Mutating a nanobody against CheW

The target is the CheW protein of Caldicellulosiruptor: MEQYLIFRLADEHYGLNVNNIENIEKLMPITRVPHTKEYVKGVINLRGEIVPVIDLREKIGVEKEDFGEETRILIVNWKSEFKVGLIIDEVLDVVYLSKEDFDQATRDRNEFKFSIAKYNGLLINIINLEDVLFEKTEEV

The starting binder is a 116-residue nanobody: QVQLVESGGGLVRTGGSLRLSCAASGSLSFLHIWKWYRQAPGLQREWIATIFKDKPNRYASSVEGRFTGSRENEETVYLYLNNLEPEDTAVYYCEVVDPLKMELYWGQGTQVTVSS

Predicted complex (target, then binder):
Amino acid sequence: MEQYLIFRLADEHYGLNVNNIENIEKLMPITRVPHTKEYVKGVINLRGEIVPVIDLREKIGVEKEDFGEETRILIVNWKSEFKVGLIIDEVLDVVYLSKEDFDQATRDRNEFKFSIAKYNGLLINIINLEDVLFEKTEEV
Amino acid sequence: QVQLVESGGGLVRTGGSLRLSCAASGSLSFLHIWKWYRQAPGLQREWIATIFKDKPNRYASSVEGRFTGSRENEETVYLYLNNLEPEDTAVYYCEVVDPLKMELYWGQGTQVTVSS
């Protein structure tokens, strides 16, 4: 049984294992950096650490143009190597999920495949950071 | 576009040493990190080292104490291979992870062969 942060991207529900989350920040000024992908909004200075920020909605194809008062930046660790800020629309809950809460089915969205958990009548798209942030690289 | 070129591989006897290098051509962001992998014949690619700018490097247990990574500059890193054993025979690859560009780059690899 592990803890998951449940959050909203547009009208959909997503979950991320709390072990990947360092902090949850309110939206703050983001310094743009040229020559990056559209979903890379720039960097923030988080207590002296420069952290790249991506719009998770744009990354996975649930596009939103305006930020709102409930907008948050999830500060996550990728493989204990670097931090990334993930813009999301709203934090909803923190819940415990066990193996019994997971469906055998997966959900496809564009090139991404999500595991599905059921919680209180909701279907939650479970994010694996490695699969969402970077493609697994296998070269020649 | 960034390209990585590994060099410094070769044939060496057991107990020998080599220095591998990885050089980037093109622009990396200031947030990039370097990683080393190897792939022995018939096996999956194995992570062996991560070289950070501002904190201690990390190593796989299989090479810790024998292999040392270092940064030469923003475009080049080294991997020092010491006390080599036949089991270290592999193609060695470098990878750069650029979290600001959200890109991963790989080199073509350099062969290390350790003879008895």

Residues are numbered sequentially along each chain, not by an antibody scheme. All structures and binding outcomes here are computed predictions rather than measurements.

The site on the target combines a hydrophobic surface, including Val33, Ile50, Pro52, Trp78, Phe82 and Phe134, with the charged loop residues Lys37, Lys79 and Glu81. The binder's CDR1 and CDR3 loops cover the hydrophobic part, while CDR2 meets target Glu81. Each round mutates the parent sequence, meaning the best design so far.

Round 1 makes E103L in CDR3, and predicted recognition of the target deteriorates. Binder Glu103 forms a salt bridge with target Lys37, whereas the uncharged leucine rests against target Glu135. New backbone hydrogen bonds to Glu135 apparently cannot make up for losing both the bridge and a backbone hydrogen bond to Lys37. The parent sequence stays.

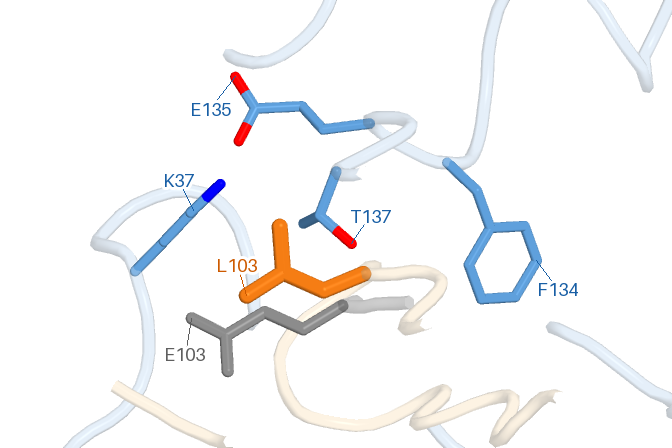
E103L beside target Lys37, Phe134 and Glu135, with the old side chain gray, the new one orange and target residues blue. Here and below, any dashes link polar atoms that lie close in one sampled model; the text follows the consensus of the predictions, so the two can differ.

Carrying L100I and K101F in round 2, the nanobody is predicted to be a stronger binder. In CDR3, Ile100 keeps the contact with target Val33 and adds Pro52, while Phe101 lies against target Thr36 in place of the lysine's backbone hydrogen bond to Lys37. More buried nonpolar surface is a plausible cause, though neither mutation can be credited alone. Both enter the parent sequence.

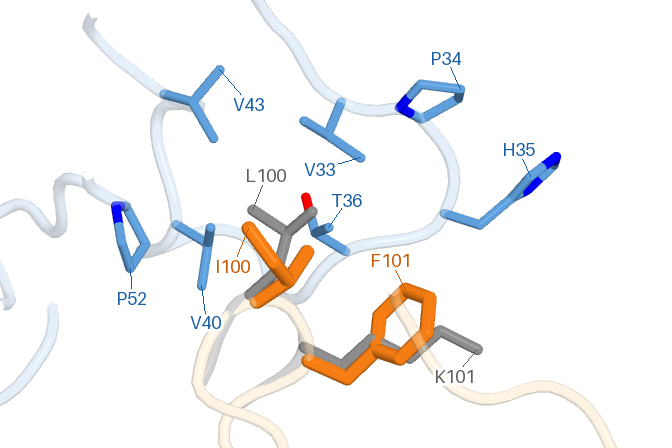
L100I and K101F near target Val33, Thr36 and Pro52.

In round 3, the L31F and D98E variant's modelled grip is looser than before. In CDR1, Phe31 meets target Ile50 where leucine met Pro52, and binder Phe30 loses Ile50. In CDR3, Asp98 only grazes target Phe134 and Glu98 finds no lasting contact, while neighboring Val97 loses target Trp78 and Phe134. Either mutation could be responsible, and neither is kept.

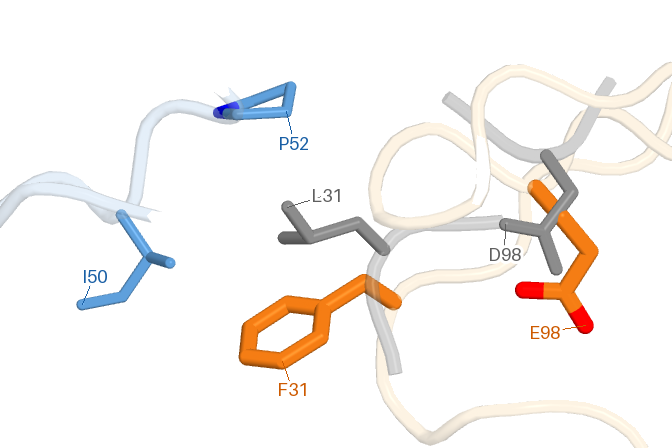
L31F and D98E, shown with target Ile50 and Pro52.

Round 4 tries K35R: a better binder, by prediction. At this CDR1 position, both side chains form a salt bridge with target Glu81 and sit near the like charge of Lys79. Arginine also lies against target Trp78 and Lys79, suggesting that its broad, flat guanidinium group adds useful packing while preserving the charge pair. Arg35 joins the parent sequence.

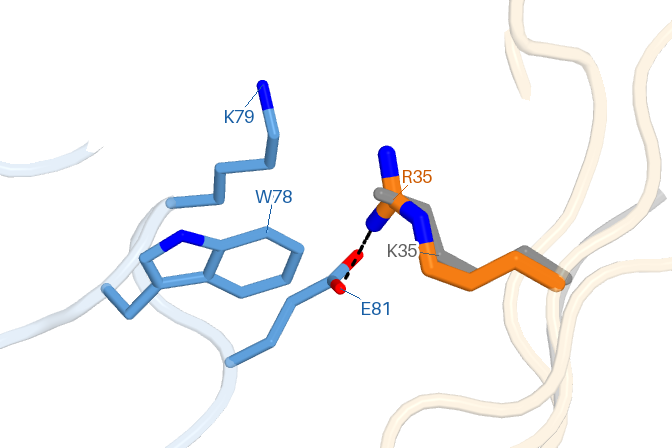
K35R among target Trp78, Lys79 and Glu81.

With F101N in round 5, the binder is expected to hold the target more loosely. Asn101 makes a backbone hydrogen bond to target Lys37, but binder Met102 loses its own, and the ring's contact with target Thr36 disappears. A small polar side chain seems a poor substitute for an aromatic face, so Phe101 stays.

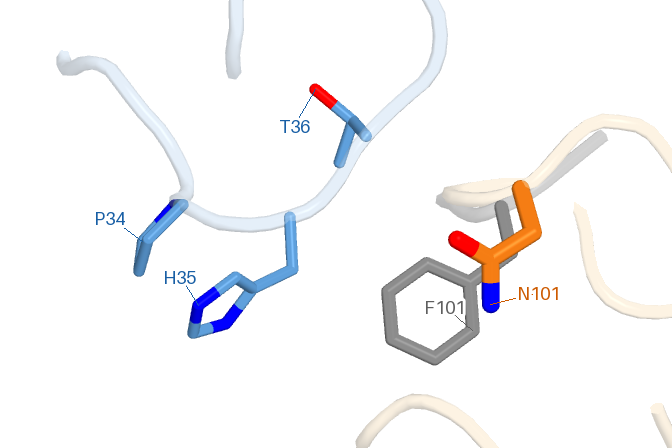
F101N next to target Pro34, His35 and Thr36.

Should L31I be made, as in round 6, recognition is predicted to deteriorate. Both isomers touch target Pro52, so the contacts do not explain the result. Branching closer to the backbone may suit this part of CDR1 less well. The parent sequence keeps Leu31.

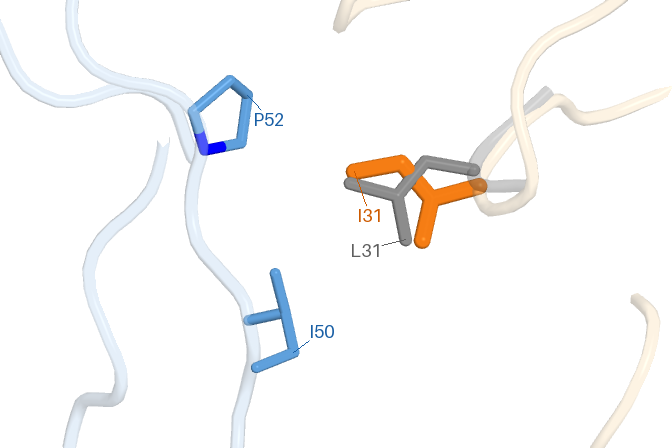
L31I beside target Ile50 and Pro52.

Carrying V97T and I100V in round 7, the design is computed to be a weaker binder. In CDR3, Thr97 keeps valine's contacts with target Phe82 and Phe134 but loses Trp78, while Val100 still reaches target Val33. A hydroxyl among aromatic rings may be costly to bury, although the paired mutation leaves the cause uncertain. Both are dropped.

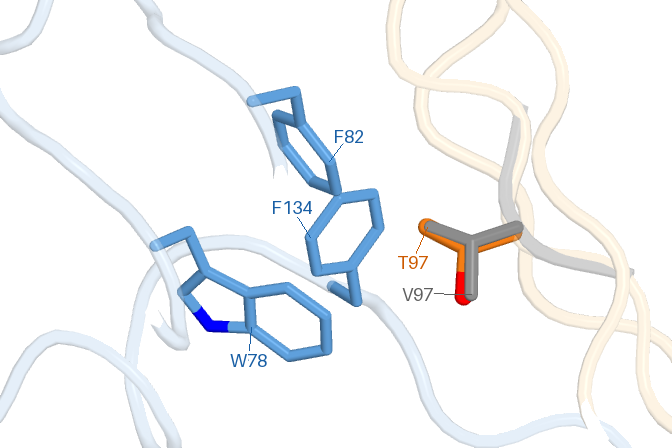
V97T among target Trp78, Phe82 and Phe134.

In round 8, the D98I variant's predicted grip is far looser than before. Binder Asp98 hardly touches the target and Ile98 has no stable contact, yet binder Phe30, Leu31 and Val97 lose target Ile50, Pro52 and Trp78, respectively. Such scattered changes suggest that aspartate helps shape CDR3 and position the neighboring loop. Asp98 stays.

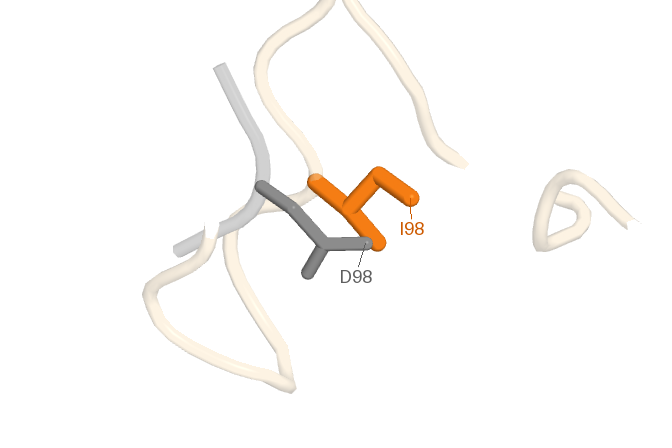
D98I, with no target residue close enough to be drawn.

Round 9 tests D98E alone: a worse binder in the model. Glu98 makes no steady target contact, while binder Leu31 loses target Pro52 and binder Arg35 stops leaning on target Lys79. Since the charge is unchanged, the short length of aspartate probably matters too. The mutation, which may account for some of the loss in round 3, is discarded.

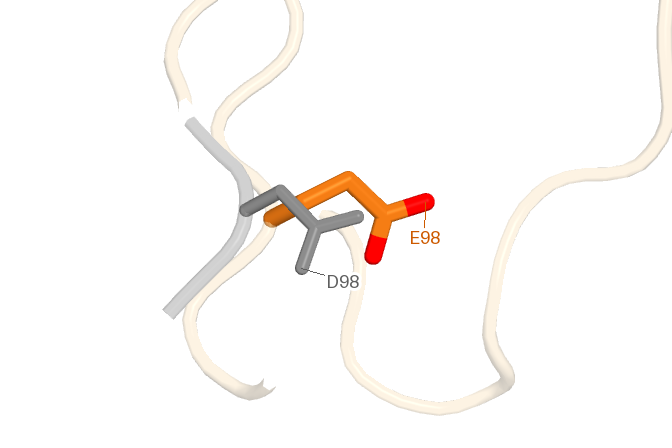
D98E, with no target residue within drawing range.

With F101I in round 10, the binder is predicted to hold the target much more loosely. Isoleucine still touches target Thr36, but binder Met102 loses its backbone hydrogen bond to target Lys37, and CDR1 loses contacts with target Pro52 and Trp78. Hydrophobicity alone appears insufficient here, and a flat ring may seat the loop better than a branched chain. Phe101 is retained.

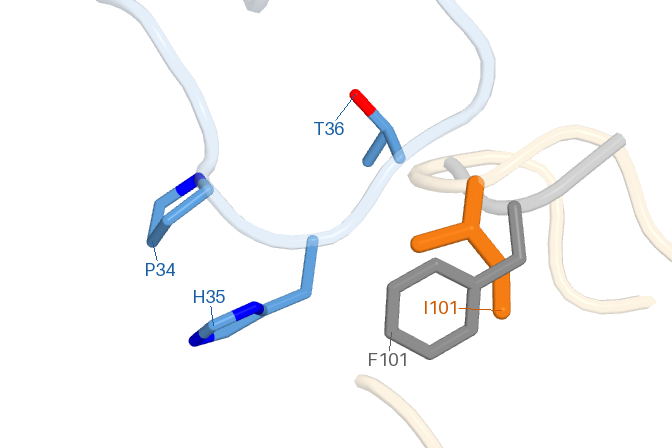
F101I near target Pro34, His35 and Thr36.

Should E103D be made, as in round 11, predicted recognition continues essentially unaltered. The shorter Asp103 gives up some packing against target Lys37 but preserves the salt bridge. Set beside E103L, this suggests that charge matters more than length at this position. The parent sequence keeps Glu103.

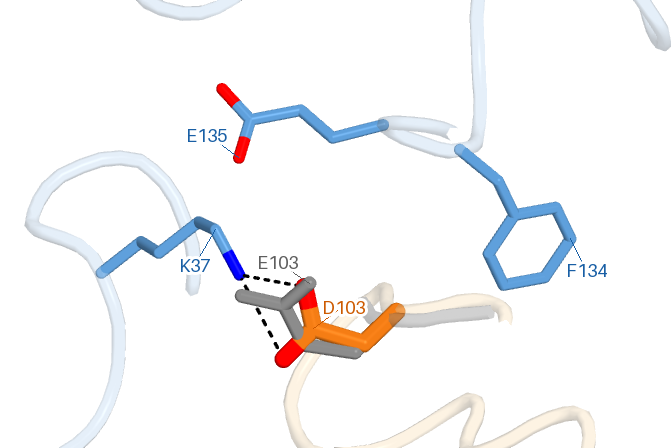
E103D beside target Lys37, Phe134 and Glu135.

Carrying V97T and E103Q in round 12, the nanobody is expected to be a far weaker binder. Binder Thr97 again loses target Trp78, and neutral Gln103 settles against target Glu135 with no salt bridge to Lys37. Both losses echo earlier rounds, but their shares cannot be separated. Neither mutation is carried forward.

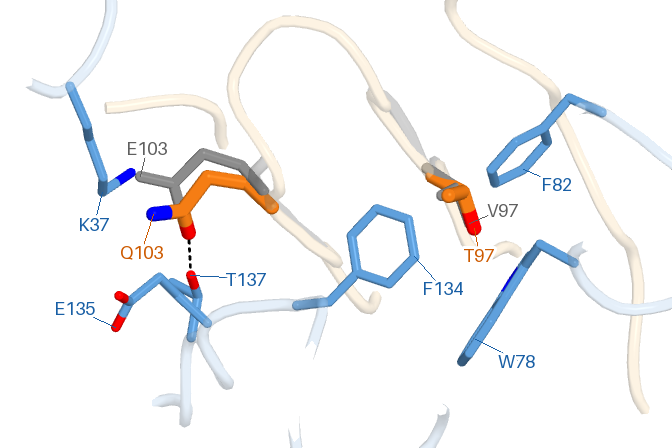
V97T and E103Q with target Lys37, Trp78, Phe82, Phe134 and Glu135.

In round 13, the R35Y variant's computed grip is much looser than before. Tyrosine touches target Lys79 and Glu81 but lacks arginine's salt bridge to Glu81 and its contact with Trp78. Binder Tyr37 and Glu95 gain polar contacts with target Lys79, apparently too little to replace what the long, positive side chain supplies. Arg35 stays.

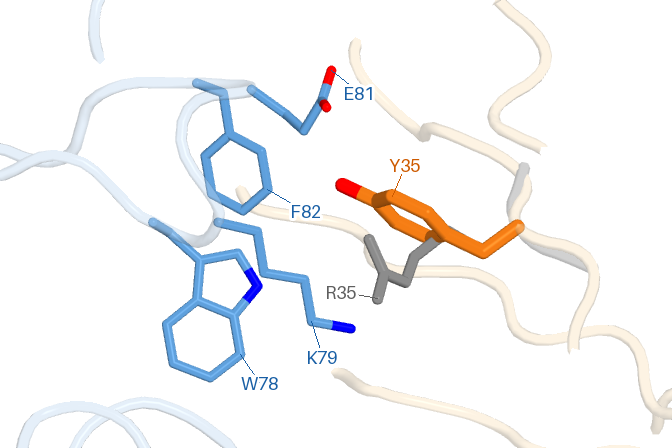
R35Y among target Trp78, Lys79, Glu81 and Phe82.

Round 14 pairs F30Y with I100L: no appreciable change in predicted binding. In CDR1, Tyr30 only brushes target Ile50, against which phenylalanine rested, while binder Leu100 keeps target Val33 and adds Thr36. The mutations may each be neutral or may offset one another. The parent sequence is unchanged.

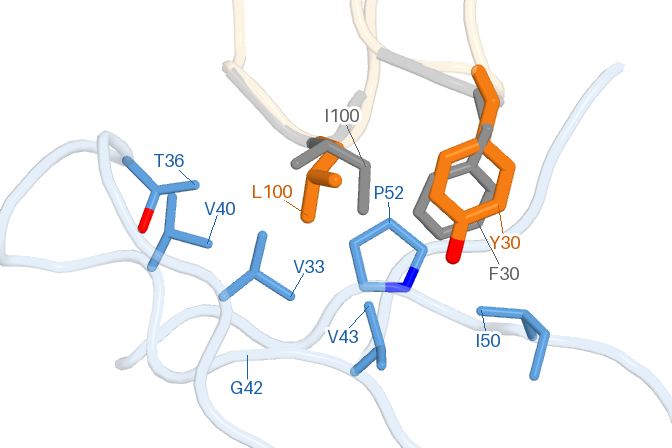
F30Y and I100L near target Val33, Thr36, Val43 and Ile50.

With F101W in round 15, the binder is modelled to hold the target about as well as the parent sequence does. Tryptophan lies on target Thr36 just as phenylalanine does. Given the results with asparagine and isoleucine, this supports a preference for an aromatic ring, with no evident benefit from a larger one. Phe101 remains.

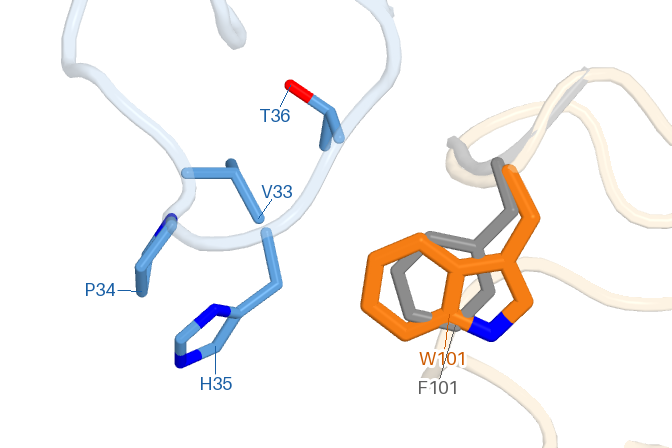
F101W next to target Val33, Pro34, His35 and Thr36.

Should P99F be made, as in round 16, recognition is predicted to improve. In CDR3, Pro99 touches only target Phe82, whereas Phe99 reaches Trp78, Phe82, Val84 and Phe134, probably filling hydrophobic space that proline leaves open. CDR1 also adjusts, with Phe30 trading target Ile50 for Val33 and Val43, and Leu31 gaining target Phe82. The mutation is kept.

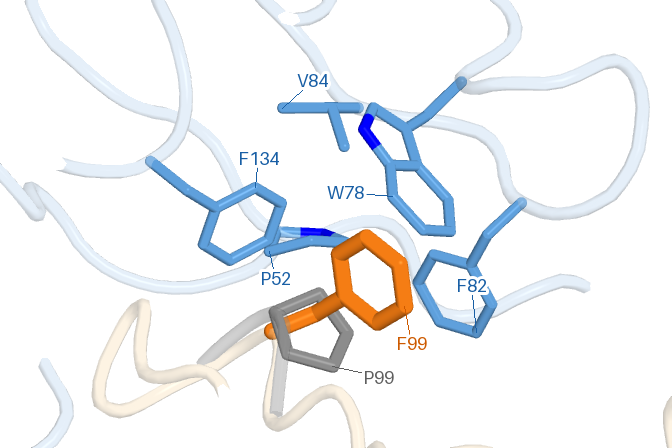
P99F among target Pro52, Trp78, Phe82, Val84 and Phe134.

The best design overall carries K35R, P99F, L100I and K101F. It is predicted to bind far better than the starting nanobody, and its interface is modelled with confidence.

Its sequence is: QVQLVESGGGLVRTGGSLRLSCAASGSLSFLHIWRWYRQAPGLQREWIATIFKDKPNRYASSVEGRFTGSRENEETVYLYLNNLEPEDTAVYYCEVVDFIFMELYWGQGTQVTVSS

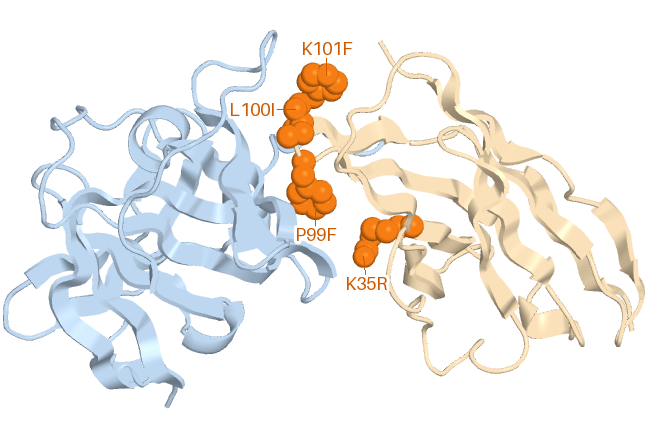
The whole final complex, with the target pale blue, the binder pale orange and the side chains that differ from the start as orange spheres.

For this target, the predictions favor a hydrophobic CDR3 supported by charge pairs. Binder Val97 and Phe99 cover the patch around target Trp78, Phe82 and Phe134, with binder Met102 and Leu104 also meeting Phe134. Binder position 100 suits an aliphatic side chain such as isoleucine against target Val33, and position 101 an aromatic ring against target Thr36. The favored charges are arginine at binder position 35, which shares target Glu81 with binder Arg58, and either acidic residue at 103, facing target Lys37.

The predictions argue against removing those charges, putting asparagine or isoleucine at 101 and, less certainly, making position 97 polar. They also favor keeping binder Leu31 and Asp98, where even conservative mutations weaken modelled binding, although Asp98 scarcely meets the target.